The target was a helix-turn-helix domain from Eubacteriales.

Target sequence: MKLTEFGRFSRKLRIDNGELLKDMATKLDVTVSYLSAVEIGKRNIPEKWEEEIVRAYHLNLQEREDLKKAIIYSKKVFKINVENFEKEEKDLILMLARKVDNMDEKEKNNLKQILFK

Starting binder sequence: GYYDDLEDAVREALEDYSDADIDIDVFYDEYFGSYEIQVTLTPPGKKPRTLVVISSKPISEEDAYYAVEDILAFLADDDEYIYIEFINN

Structure prediction before any mutation:
């Protein structure tokens, strides 16, 4: 099992609060299977979870910053402002995203060098 | 079937947003070999928000539901966004 940084944070949080995986899943209103998948990086971390975890566990400022960092290091999403893009440009963005998702790290590095000459 | 069940799951996740224009497309892209959900949500007086979920395997109803909830977190933004989420590793 490979934990993301978020998964490491959430597991420690459960241990510190004497909780099982199901307890946290209930607080986040998700299944145990879904929470587990997020923690090992098979699913993205829902955007609202930072605030929900802070509220549910009464995190202080330092704990919130640690959670925020753990989430940032674990995310698998792109958010792209497309206000001035035409349909063709939006389609190209989606094609590129799919292409990059299917590349290994060597291929990605080669592409970066081509694009940033 | 699969496509109808996923569209139903997405509509359920959006039930509180009946005032918005909602466009849902659930499909398989043969060129990339990907299962996709594309949701465009246009709340009254706001610009469209588009969620694109991309998976190499069939998407579960649970995953679809939670992916849609992610885009809901951006409803306060004024700009037009595409939000791309990859699942299934």

All structures and changes in binding described here were computed by a model, not measured.

The first mutant, D79→A, was far less likely to bind, by the model, than the starting design, which served as the reference. In a binder loop, D79 had hydrogen-bonded to target N81 while lying near the like-charged target E83. Alanine could not make that bond, but the mutant could not be placed reliably on the target, so the cause remained uncertain.

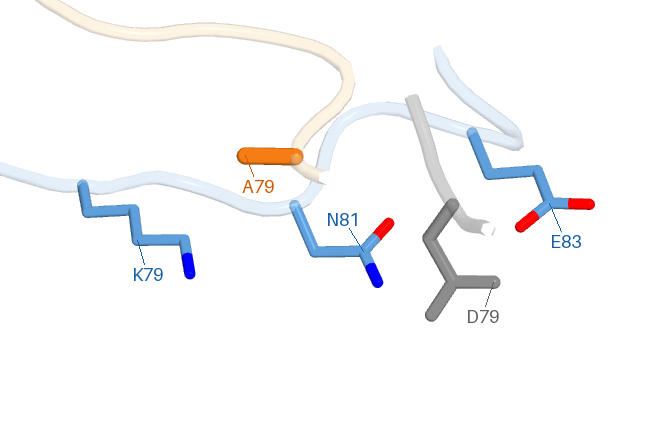
D79→A laid onto the reference pose, with the old side chain in gray, the new one in orange and target K79, N81 and E83 in blue. In every panel, a dashed line is a polar contact in that particular model; only those that persist from model to model count as bonds in the text.

With I82→M, in the binder's fourth strand, predicted affinity was lower. I82 had paired its backbone with target I80 and rested against target V82 and K90. Methionine gave no dependable complex, suggesting that a long, flexible side chain was a poor substitute for a compact, branched one.

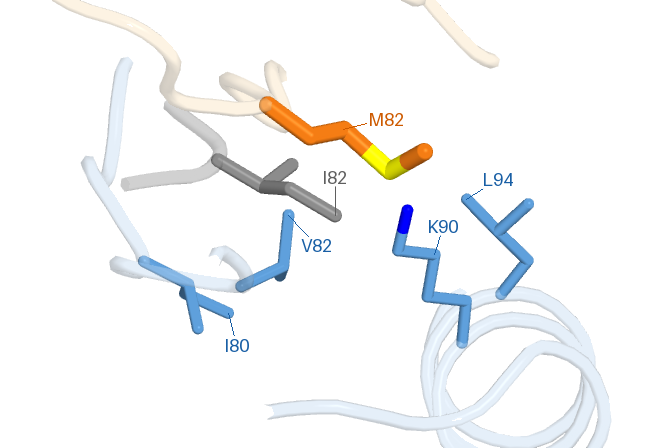
I82→M beside target I80, V82, K90 and L94.

E69→D/Y83→F left predicted binding about the same. In the binder's second helix, D69 gained a salt bridge to target R43, while in the fourth strand F83 kept tyrosine's contacts with target V77 and K79. The hydroxyl seemed dispensable, but the pair offered no net benefit and was not kept.

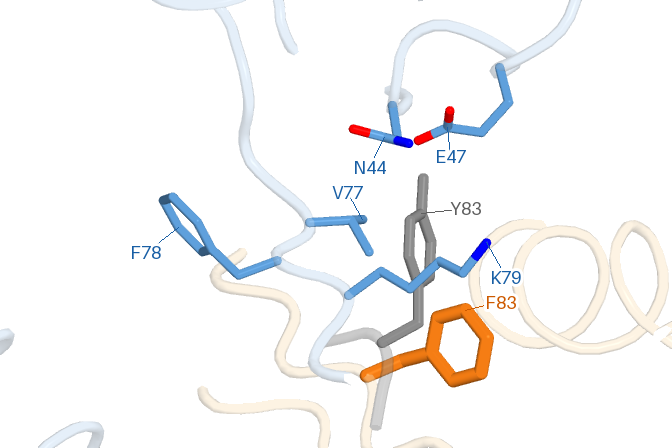
Y83→F with target V77, F78 and K79 nearby.

I82→L was predicted to impair binding severely. The strand pairing with target I80 and the contacts with target V82 and K90 gave way to an uncertain placement. Leucine matches isoleucine in size, so shape probably mattered: isoleucine branches next to the backbone, which favors an extended strand.

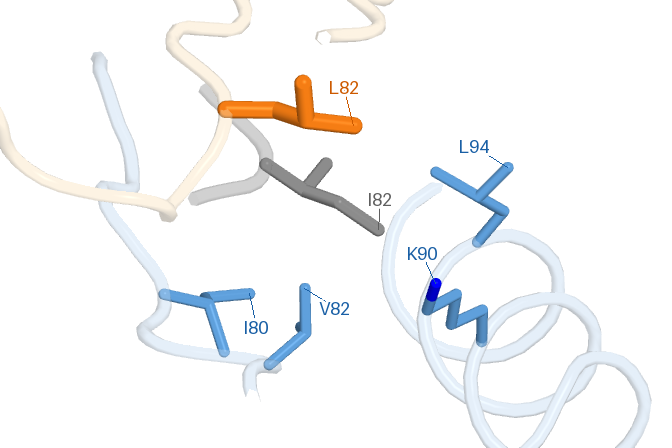
I82→L laid onto the reference pose, near target I80, V82, K90 and L94.

Predicted affinity was much higher with F74→E, in the second helix. Phenylalanine had lain against target E47 and K79. Glutamate hydrogen-bonded to the backbone of target E47, and its own backbone bonded to target K79, while binder I71 gained contact with target V77. A polar residue apparently suited this charged patch better than an aromatic ring, despite the like charge of target E47. This mutant became the reference.

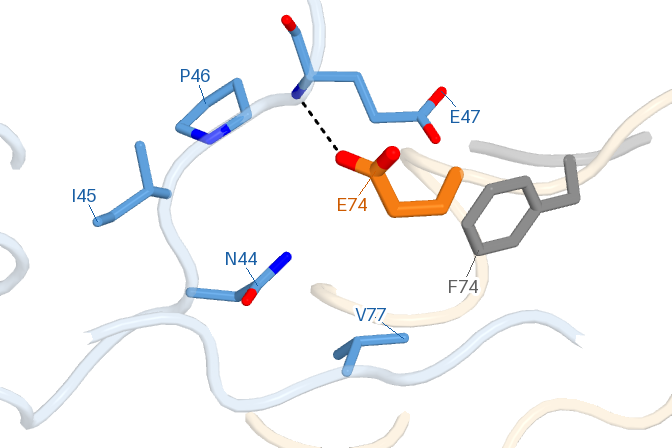
F74→E near target N44, E47 and V77, with the old binder laid onto the new pose.

The model rated Y81→Q/I84→Y far less likely to bind. Both positions lay in the fourth strand, where Y81 had covered target K79, I80 and N81, and I84 had paired with target F78 and touched target A97. No reliable complex emerged. Losing one ring or crowding in another could have been responsible, and the pair did not separate these possibilities.

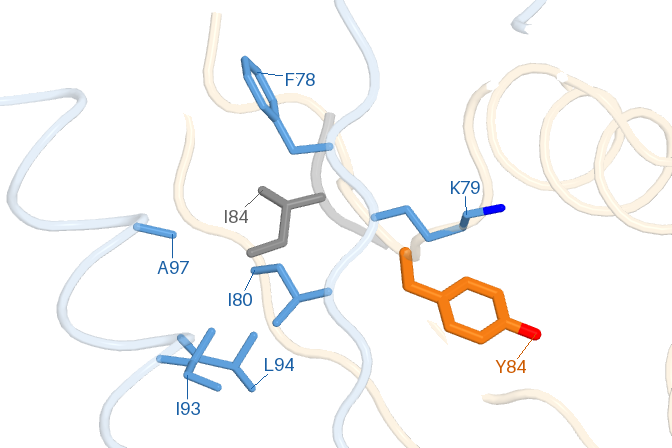
I84→Y laid onto the reference pose, among target F78, I80, L94 and A97.

The loop edit E80→D made little difference to predicted affinity. The shorter acid kept the backbone bond to target V82 but lost the one to target E83 and the salt bridge to target K90. Binder K47 also lost its salt bridge to target E83, while binder E74 gained a hydrogen bond to target N44. Those salt bridges seemed to count for little, and the reference kept E80.

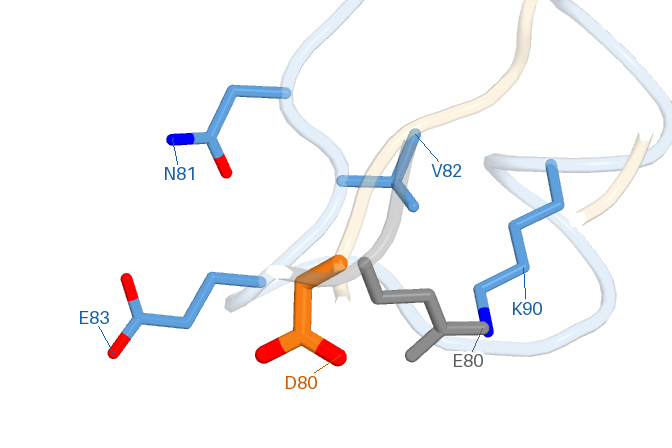
E80→D alongside target N81, V82, E83 and K90.

Y81→D lowered predicted affinity sharply, and the model could no longer settle on a bound arrangement. A short, charged side chain presumably could not replace the broad surface that tyrosine had laid across target K79, I80 and N81. Aspartate is also a poor strand former.

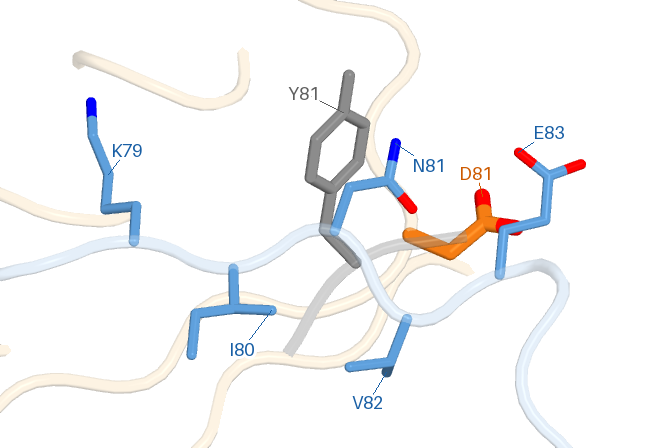
Y81→D next to target K79, I80 and N81.

A76→P/F86→Y was about as likely to bind as the reference, by the model. Proline gave up a marginal loop contact with target K79. In the fourth strand, Y86 stayed against target A97 and D101 and lost contact with target F78, but formed hydrogen bonds with target K76 and A97. Binder N89 also bonded to target D101. The added bonds brought no overall advantage, and neither edit was retained.

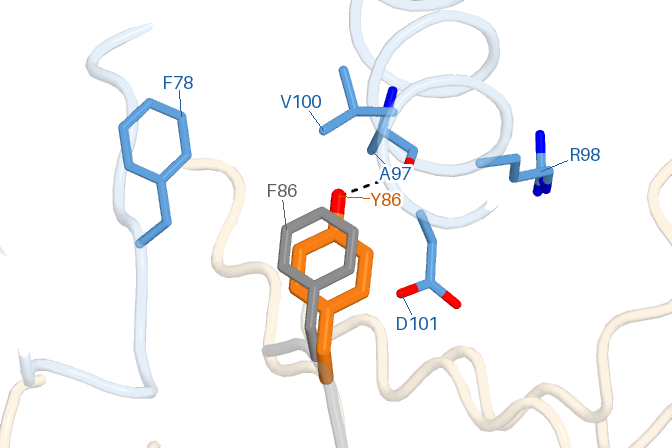
F86→Y among target F78, A97 and D101.

S34→K, in the second strand, was predicted to improve binding. Serine had made no consistent contact, whereas lysine reached along target R98 and formed a salt bridge with target D101. Its length and positive charge probably outweighed the contacts lost between binder I54 and target R98 and between binder F86 and target D101. The edit was carried into the reference.

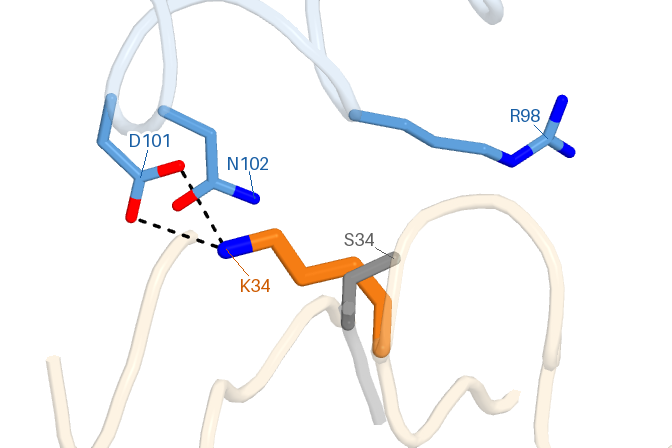
S34→K with target R98, D101 and N102.

For D79→G/E85→Y, predicted affinity was higher. Glycine gave up the loop's hydrogen bond to target N81 but removed a negative charge near target E83. In the fourth strand, tyrosine met target K76 and V77 as glutamate had, perhaps with a better-fitting surface. Neither edit could be credited alone. Still, the bond to target N81 was evidently not essential here, and the contrast with alanine may have reflected a loop shape that glycine adopts more easily. Both edits entered the reference.

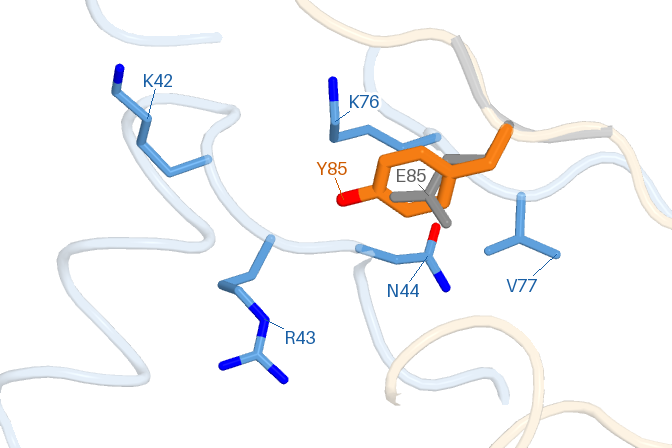
E85→Y near target R43, N44, K76 and V77.

F27→L, in the first strand, had a roughly neutral effect on predicted binding and was set aside. Phenylalanine had only grazed target R98, and leucine made no lasting contact, so there seemed to be little to lose.

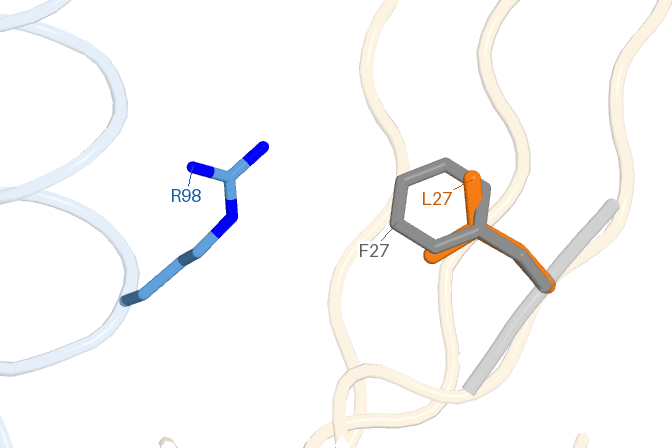
F27→L and target R98.

With T50→L, in the third strand, predicted affinity hardly moved. Threonine had not engaged the target, and leucine just brushed target L94, probably too lightly to bury much hydrophobic surface. The reference kept threonine.

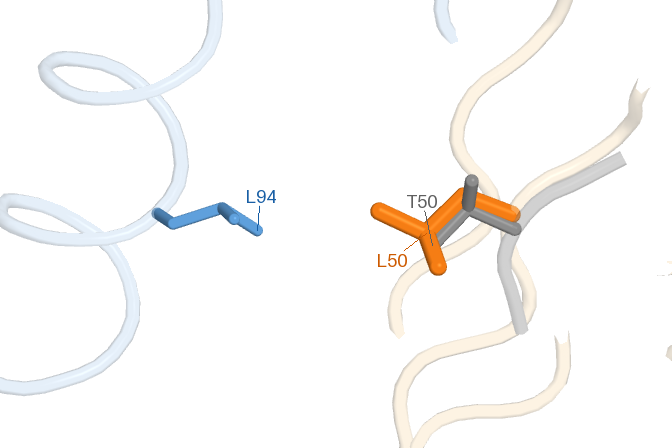
T50→L and target L94.

K34→Y/N88→W was predicted to impair binding. The new tyrosine lay against target R98 and D101 but could not reproduce lysine's salt bridge. Near the binder's C terminus, tryptophan exchanged a faint contact with target K76 for one with target K108. Binder F86 gained contact with target V100, while binder E36 no longer rested against target R98. The lost positive charge was a plausible cause, though tryptophan may have contributed.

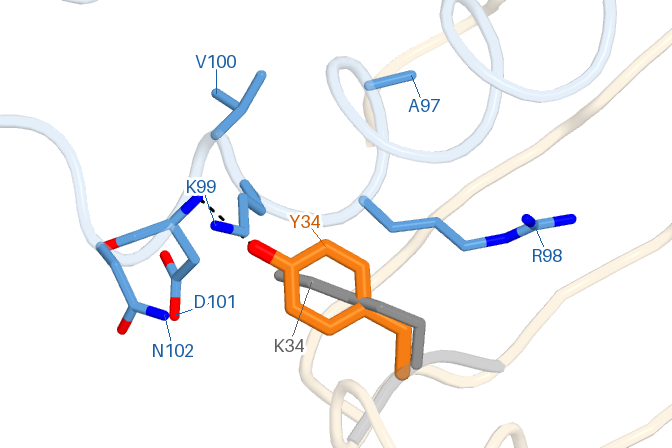
K34→Y beside target R98, D101 and N102.

I82→G made the binder far less likely to bind, by the model. Glycine formed a backbone bond to target V82 in place of the one to target I80, and had no side chain to set against target V82 and K90. The losses spread to contacts of binder K47, I71 and E74 with target E83, V77 and E47, respectively, suggesting that isoleucine anchored more than its own strand.

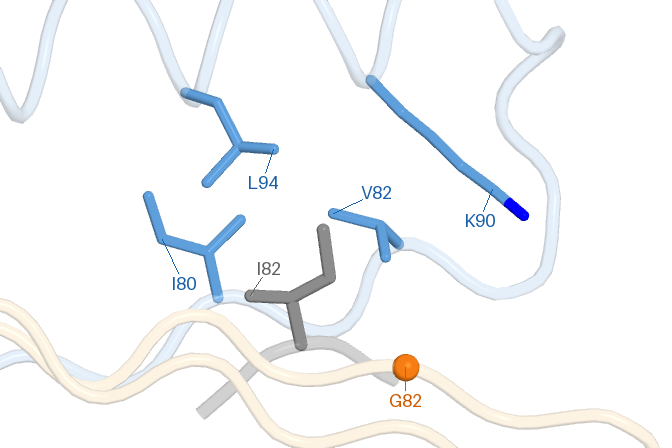
I82→G amid target I80, V82, K90 and L94.

E74→N left predicted affinity essentially unchanged and was not adopted. Asparagine kept the contacts with target E47 and V77 and the backbone bond to target K79. It lost the hydrogen bond to the backbone of target E47 but also shed the like charge, and these effects may have cancelled. The earlier gain therefore seemed to come from replacing the ring with a smaller polar group, with no need for a negative charge.

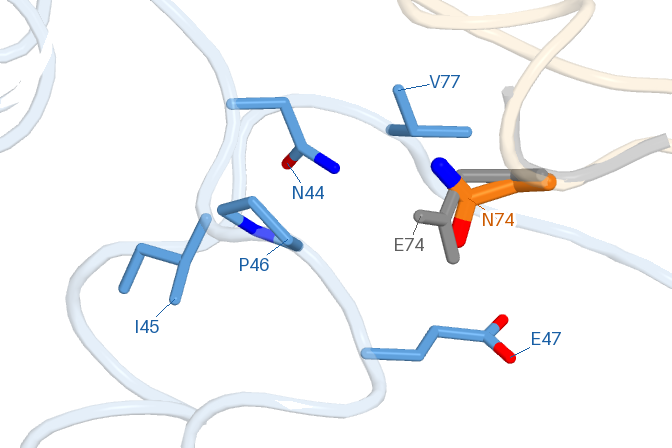
E74→N close to target N44, E47 and V77.

The best design overall carried S34→K/F74→E/D79→G/E85→Y, and its predicted affinity was far higher than that of the start, with a confidently modelled interface.

Final binder sequence: GYYDDLEDAVREALEDYSDADIDIDVFYDEYFGKYEIQVTLTPPGKKPRTLVVISSKPISEEDAYYAVEDILAELADDGEYIYIYFINN

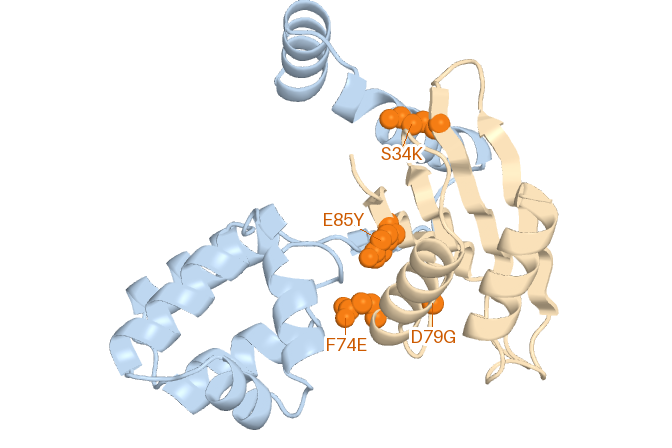
The whole final complex, with the target in pale blue, the binder in pale orange and the side chains that differ from the start as orange spheres.

Against this target, the predictions favored a binder whose fourth strand and preceding loop paired with the backbone of target F78, I80 and V82. The clearest side-chain needs were a β-branched isoleucine at binder position 82 and a broad tyrosine at 81. Hydrophobic I84 and aromatic F86 extended the binder's interface to target A97, while binder positions 83 and 86 appeared to accept either phenylalanine or tyrosine.

Around that strand, the model preferred a polar residue at binder position 74 beside target E47, a lysine at 34 reaching target D101, and glycine at 79 together with tyrosine at 85. It disfavored methionine, leucine or glycine at 82, aspartate at 81, alanine at 79 and phenylalanine at 74, as well as the pairs Y81→Q/I84→Y and K34→Y/N88→W.